The target was an immunoglobulin V-set domain-containing protein from the common carp, Cyprinus carpio carpio. The site of interest consisted mainly of β-strands and the loops around them.

Target sequence: MEGESVTLNTDVTEIHKHDDILWKYGAEKSLIAKINQETGNSSTYDVPDGRFRDRLKLDDQTGSLTITNITTQHAGLYEVKIAAAKLSSKTFILSVFQRGQCLE

The starting design, an 89-residue minibinder: DELKEFKEEIETIFDEILEVIRENDIDLTDEQKKQIKFLRKILKFTLENADFSDPKDRRFLLKVIRAILETLAKFLEGNNVQIIFVFPD

Modelled complex:
């Protein structure tokens, strides 16, 4: 079914005041999402080829990142850094298999 | 050749998981190293002998490939690394 989504969970129950969340993608470590806790603002960013345009949703409570309408272009390494009293990080490797690619 | 590209992508994913294991200084036992060599053999055999033209065989083969990759990824369990596989259908 079209429109598959994947959520990369931070395992954080609630982001506290002054906590910052940064999501990086790829070998270039491109910033694709962040939360600035002082303002409450969350932001998502694209990369030059537009693969994340209108596809990133960031959970303001947990910092978890959802990628909608996932394709093979979204495969790769994702890293979240959580800047709180202690800096912590989690790394995700996302592998996406395209049905038509292997069958044609 | 799309089939060739798919096979190469699957083998690349296998190697990426191995590199993550190495980067996280995960000490593998001799038995685990043997298991990894066996998984690579099975993966290569599956990819070389797969007939992806039949829908029933296709679904089965993808299940086998998924199982192999997920088994390898379990060596990362309990570390700050998660591997997520998205398969068609």
């Amino acid at each position: 079914m079209e429109g598959e989504s994947v959520t990369l969970n931070t395992d954080v129950t609630e982001i506290h005041k002054h906590d910052d969340i940064l999501w990086k993608y790829g070998a270039e470590k491109s910033l694709i999402a962040k939360i600035n806790q002082e303002t409450g603002n969350s932001s998502t960013y694209d990369v030059p080829d537009g693969r994340f345009r209108d596809r990133l949703k960031l959970d303001d409570q947990t910092g978890s990142l959802t990628i909608t309408n996932i394709t093979t272009q979204h495969a790769g390494l994702y890293e979240v850094k959580i800047a709180a009293a202690k800096l912590s990080s989690k790394t995700f490797i996302l592998s996406v298999f395209q049905r038509g690619q292997c069958l044609e | 050749d799309e089939l060739k590209e798919f096979k190469e992508e699957i083998e690349t994913i296998f190697d990426e998981i191995l590199e993550v294991i190495r980067e996280n200084d995960i000490d593998l036992t001799d038995e685990q190293k043997k298991q990894i060599k066996f998984l690579r053999k099975i993966l290569k055999f599956t990819l070389e002998n797969a007939d992806f033209s039949d829908p029933k065989d296709r679904r089965f083969l993808l299940k086998v490939i998924r199982a192999i990759l997920e088994t390898l990824a379990k060596f990362l369990e309990g570390n700050n690394v998660q591997i997520i596989f998205v398969f068609p259908d």

All structures and changes in binding described here came from computation, not measurement. Each trial was made on the best design so far, called the reference, and compared with it. The starting design had no reliably modelled position on the target.

In trial 1, Asn80Gly/Pro88Asn ranked about the same and was not kept. With these substitutions, one in a binder loop and one in its strand, the binder's placement remained too uncertain for contacts to be read.

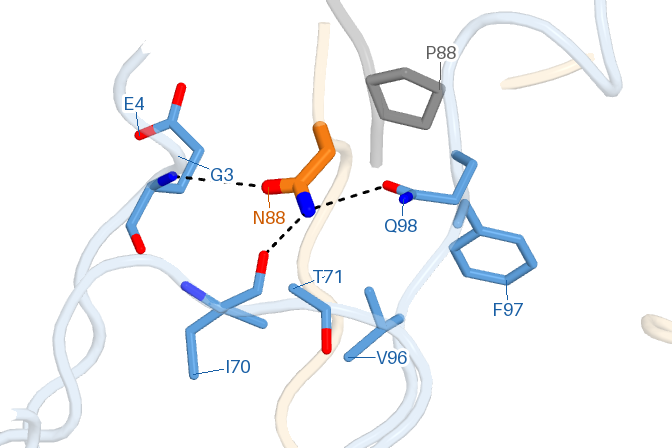
Pro88Asn near target Glu4, Thr71 and Phe97, with the old side chain in gray, the new one in orange and target residues in blue. Dashes in these pictures mark polar contacts in a single prediction; the discussion ignores those that don't recur across predictions.

Trial 2, Phe52Leu, also left the ranking essentially unchanged. Trading an aromatic ring for a smaller aliphatic side chain in a binder loop did not settle the complex, and the reference stayed.

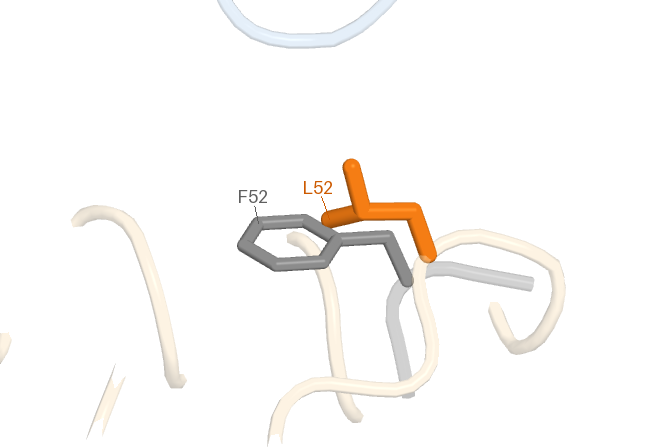
Phe52Leu, with the old binder laid onto the new pose and no target residue close enough to draw.

Leu3Val/Leu69Asp/Phe87Gln, in trial 3, was expected neither to help nor to hurt. The substitutions fell in the binder's first helix, third helix and strand, respectively. No dependable binding arrangement emerged, and they were dropped.

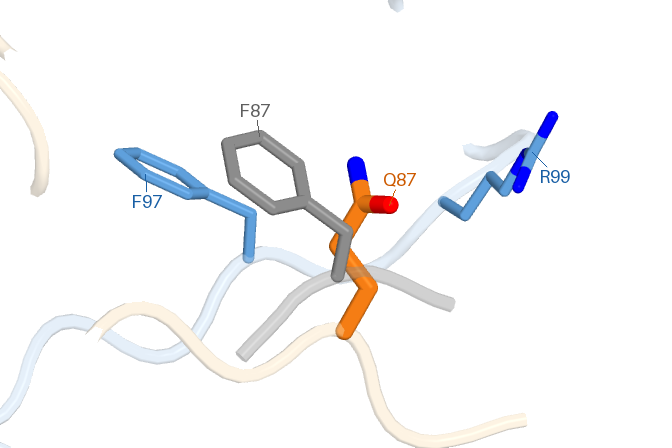
Phe87Gln beside target Phe97 and Arg99.

Trial 4, Asn24Lys/Val86Ile, ranked better and became the reference. The binder now had a defined place on the target. Its strand residue Ile86 lay against target Val6, Leu94 and Val96 and formed backbone hydrogen bonds with target Ser95 and Phe97, as neighbouring strands do in a sheet. Binder Lys24, in the first helix, only grazed target Glu79, Ser89 and Thr91. Isoleucine keeps valine's strand-friendly branching and adds a carbon, which may have suited the hydrophobic patch, but neither substitution was tested alone.

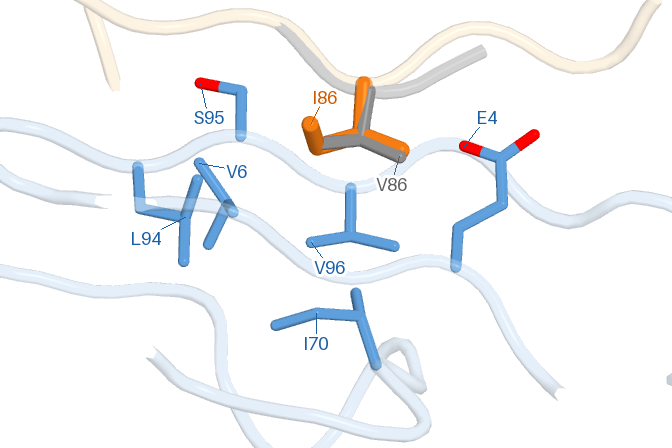
Val86Ile among target Val6, Leu94, Ser95 and Val96.

In trial 5, Glu2Asp/Val20Leu made no real difference to predicted binding and was set aside. In the binder's first helix, light touches became firmer contacts, with Asp2 against target Gln101 and Leu20 against target Leu77. Binder Val81 also reached target Ile93, but binder Ile10 and Ile13 lost target Phe97 and Ser95, respectively, perhaps cancelling the gains.

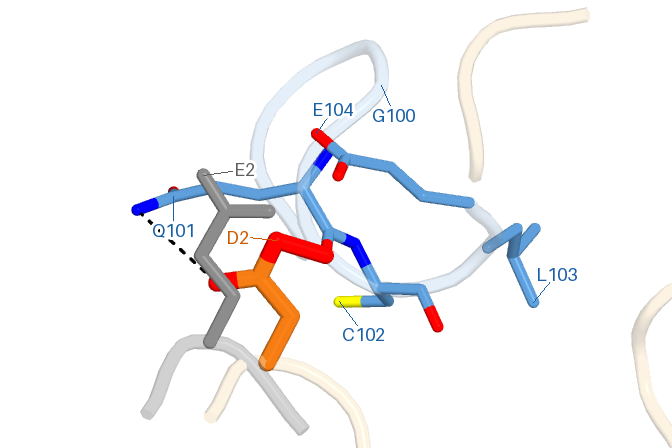
Glu2Asp near the target loop from Gly100 to Glu104.

Asp1Asn/Asn79Tyr ranked roughly level with the reference in trial 6 and was not retained. Binder position 1 had no lasting target contact in either form. In a binder loop, Asn79 had only brushed target Ser89, and the larger tyrosine found no regular partner.

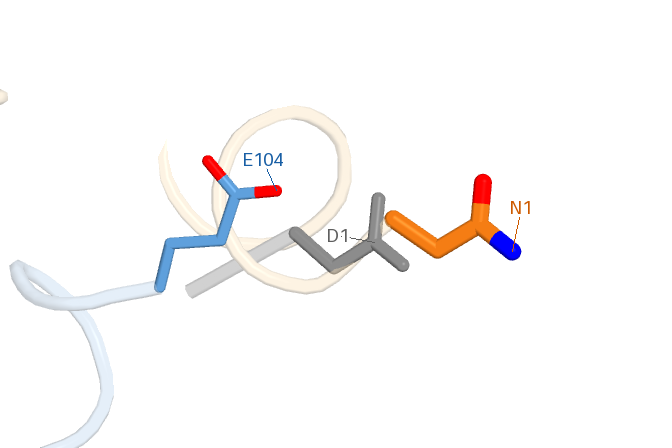
Asp1Asn near target Glu104.

Trial 7, Phe6His/Lys24Gly, was predicted to bind more weakly and was discarded. Binder Phe6 had rested on target Phe97, with binder Lys24 at the fringe of the interface, and now the whole placement became uncertain. Histidine is more polar than phenylalanine and glycine tends to loosen helices, so either substitution could have been responsible.

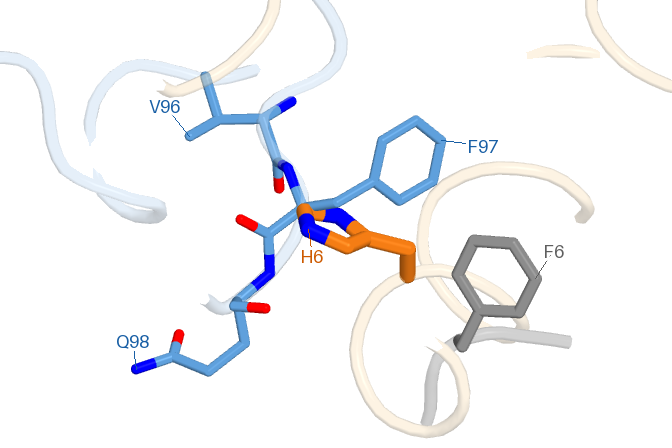
Phe6His near target Val96, Phe97 and Gln98, with the variant laid onto the earlier design's pose.

In trial 8, Leu62Ile/Phe87Pro/Asp89Gln was expected to help, and all three were carried forward. Binder Phe87 had leaned on target Phe97, whereas Pro87 made a backbone hydrogen bond to target Arg99. At the binder's tip, Gln89 settled against that same arginine, where Asp89 had made no steady contact. Binder position 62 stayed off the interface. Elsewhere, binder Val81 gained target Ile93 and binder Phe85 lost target Ser95. A better fit at the strand's end is plausible, though the credit cannot be divided.

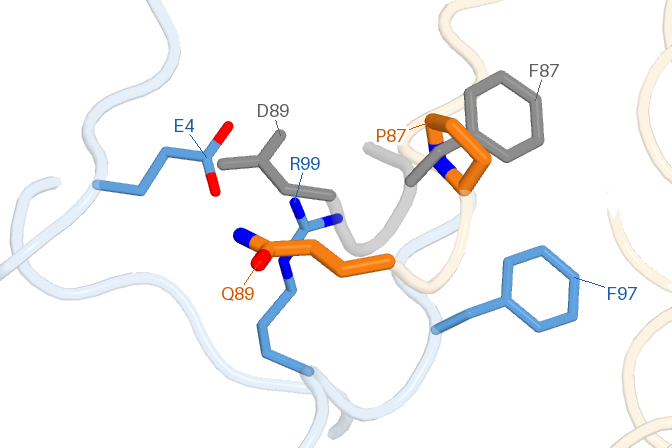
Asp89Gln and Phe87Pro with target Glu4, Phe97 and Arg99.

Glu19Tyr, in trial 9, was predicted to bind more tightly and joined the reference. The glutamate in the binder's first helix had had no consistent partner, but the tyrosine lay against target Leu77, and binder Glu16 now did too. A broad aromatic ring probably covered this leucine better than a charged side chain could.

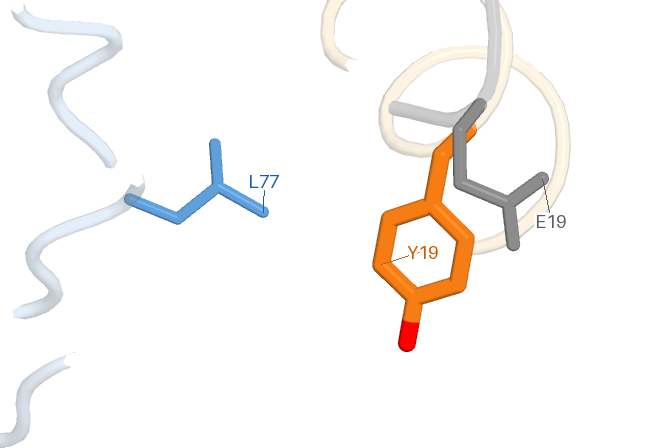
Glu19Tyr beside target Leu77.

Trial 10, Glu5Arg, ranked worse, so the glutamate stayed. It had made no stable target contact from the first helix, and the arginine merely skimmed target Gln98. Binder Lys24 even gained a salt bridge with target Glu79 and a hydrogen bond to target Thr91. The contacts do not explain the decline.

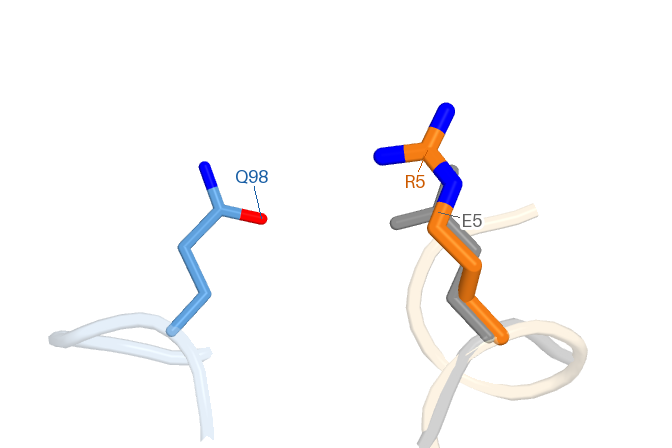
Glu5Arg near target Gln98.

In trial 11, Ile13Val/Glu16Asp ranked better and was adopted. Both substitutions shortened side chains in the binder's first helix. Val13 kept contact with target Ser95 but gave up target Phe97, while Asp16 stayed on target Leu77. Binder Glu9 gained hydrogen bonds to target Ser95 and the backbone of target Val96, although binder Ile84 lost a hydrogen bond to that serine and binder Asn80 left target Lys90. The smaller side chains may have let the helix sit more favorably.

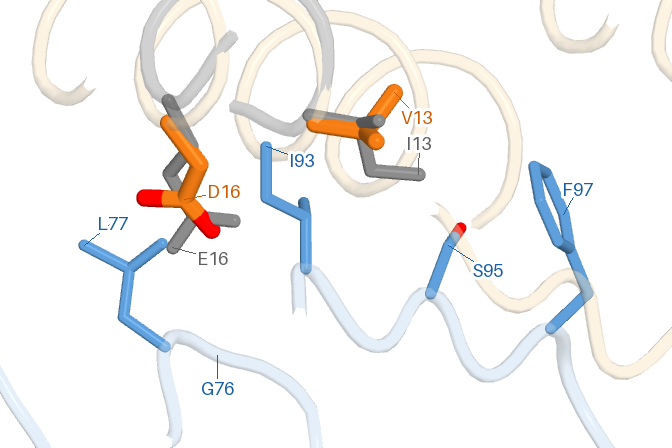
Glu16Asp and Ile13Val with target Leu77, Ile93, Ser95 and Phe97.

Trial 12 introduced Glu2Leu/Pro55Lys/Pro88Leu, which was predicted to tighten binding and became the reference. Binder Pro88 had touched only target Phe97. Leu88 nestled among target Glu4, Thr71, Val96 and Gln98 and formed backbone hydrogen bonds with target Phe97 and Arg99. Unlike proline, leucine has a backbone NH to donate, so it plausibly extended the strand pairing. Binder position 2, previously free, now met target Gln98 and may also have contributed, while position 55 remained out of contact. Binder Phe6 picked up target Leu103, and binder Glu9 let go of target Val96 and Phe97.

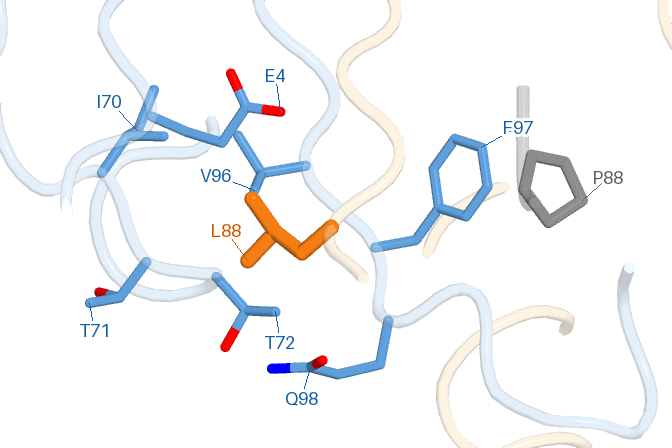
Pro88Leu among target Glu4, Thr71, Val96 and Gln98, with the old binder laid onto the new pose.

Lys55Leu/Leu88Tyr, in trial 13, was expected to hurt and was rejected. Binder Tyr88 kept the backbone hydrogen bonds and reached target Ile70 and Thr72, but left target Glu4. Binder Ile86 lost target Val96, and binder Arg58 lost target Cys102. The bulkier ring may have shifted the fit, although an effect from binder position 55, still off the interface, cannot be excluded.

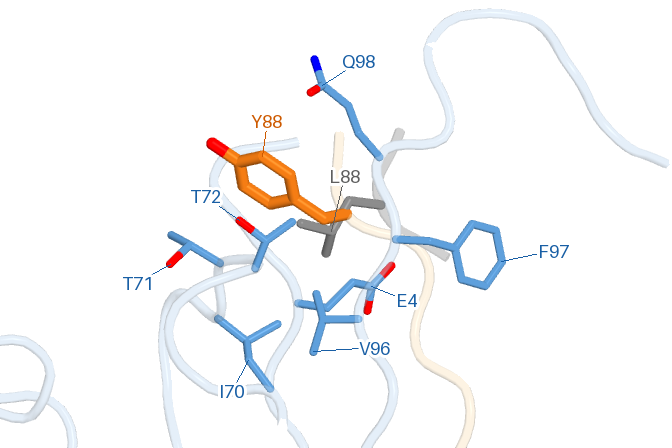
Leu88Tyr with target Glu4, Ile70, Thr71, Thr72 and Val96.

In trial 14, Glu9Thr was predicted to bind far more weakly, and the reference stood. Binder Glu9 had rested against target Ser95 and hydrogen-bonded to it, while threonine only grazed target Ser95, Val96 and Phe97. Binder Phe6 also came away from target Phe97. Threonine was probably too short to preserve the bond, and its branching is less suited to a helix.

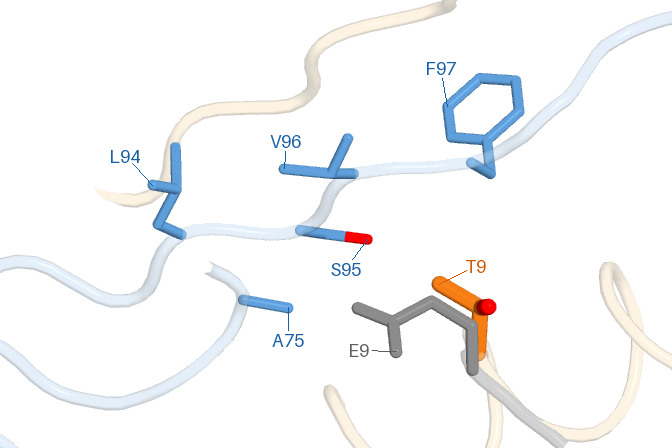
Glu9Thr facing target Ser95, Val96 and Phe97.

Trial 15, Ile83Tyr/Phe85Leu, ranked far worse and was dropped. In the binder's strand, Tyr83 kept contact with target Ile93 and added a hydrogen bond to target Ser95, while Leu85 held target Phe97 but no longer reached the serine. Despite some new contacts elsewhere, binder Leu2 lost target Gln98 and binder Glu9 lost its hold on target Ser95. The tyrosine may have displaced the glutamate, which would echo trial 14, but removing the ring at binder position 85 could also have mattered.

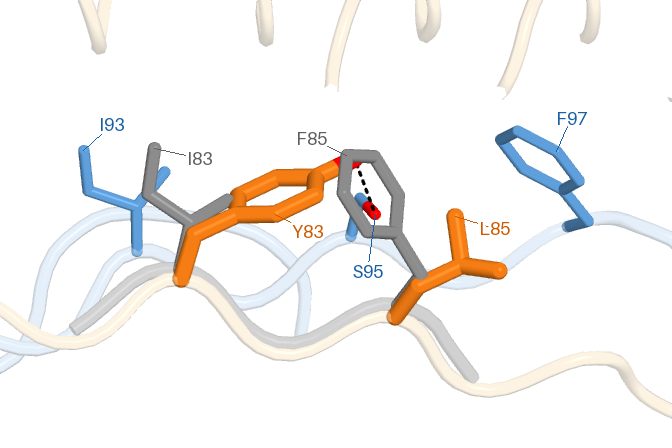
Phe85Leu and Ile83Tyr alongside target Ile93, Ser95 and Phe97.

In trial 16, Asp27Pro/Glu31Arg was expected to help and was kept. Neither binder position, one in a loop and one in the second helix, had a persistent target contact before or after, so the contacts offer no explanation.

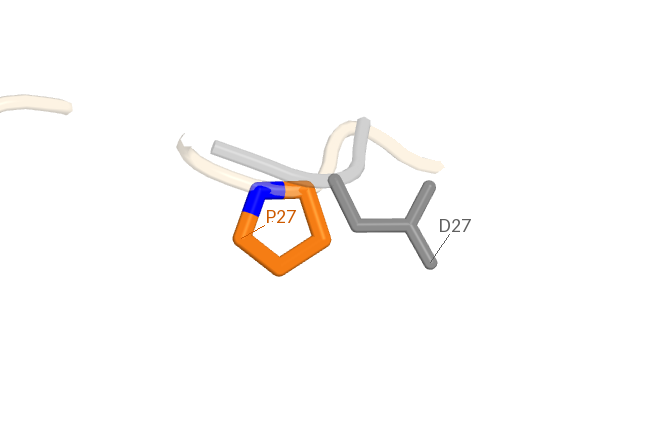
Asp27Pro, with no target residue close enough to draw.

That design was the best overall. It combined the substitutions from trials 4, 8, 9, 11, 12 and 16, ranked far better than the start and had a confidently predicted interface.

Final sequence: DLLKEFKEEIETVFDDILYVIREKDIPLTDRQKKQIKFLRKILKFTLENADFSDKKDRRFLIKVIRAILETLAKFLEGNNVQIIFIPLQ

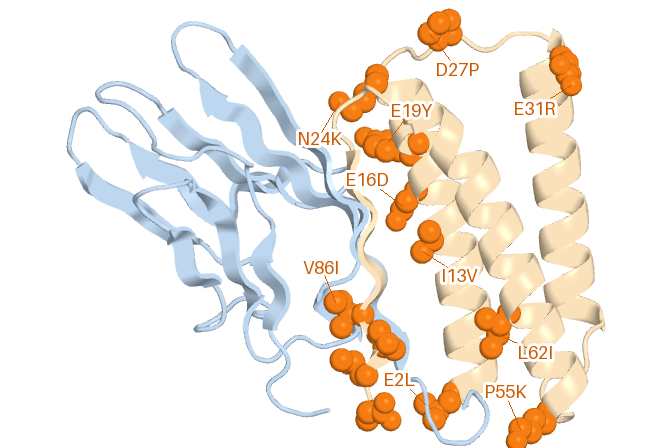
The whole final complex, with the target in pale blue, the binder in pale orange and side chains that differ from the start as orange spheres.

For this target, the predictions favored a binder whose residues 80 to 88 paired, backbone to backbone, with the target stretch from Thr91 to Arg99. Hydrophobic side chains lined that pairing: binder Val81 and Ile83 on target Ile93, binder Phe85 on target Phe97, binder Ile86 on target Val6 and Val96, and binder Leu88 by target Thr71 and Val96. The binder's first helix supplied a second surface, with aromatic rings at positions 6 and 19 for target Phe97 and Leu77, and a glutamate at position 9 long enough to hydrogen-bond to target Ser95. Shorter side chains at binder positions 13 and 16 were favored as a pair.

The clearest things to avoid in the binder were threonine at position 9 and, less severely, arginine at position 5. The predictions also disfavored designs with tyrosine at 83 or 88, leucine at 85, histidine at 6 or glycine at 24, though each of these was tested only alongside another substitution.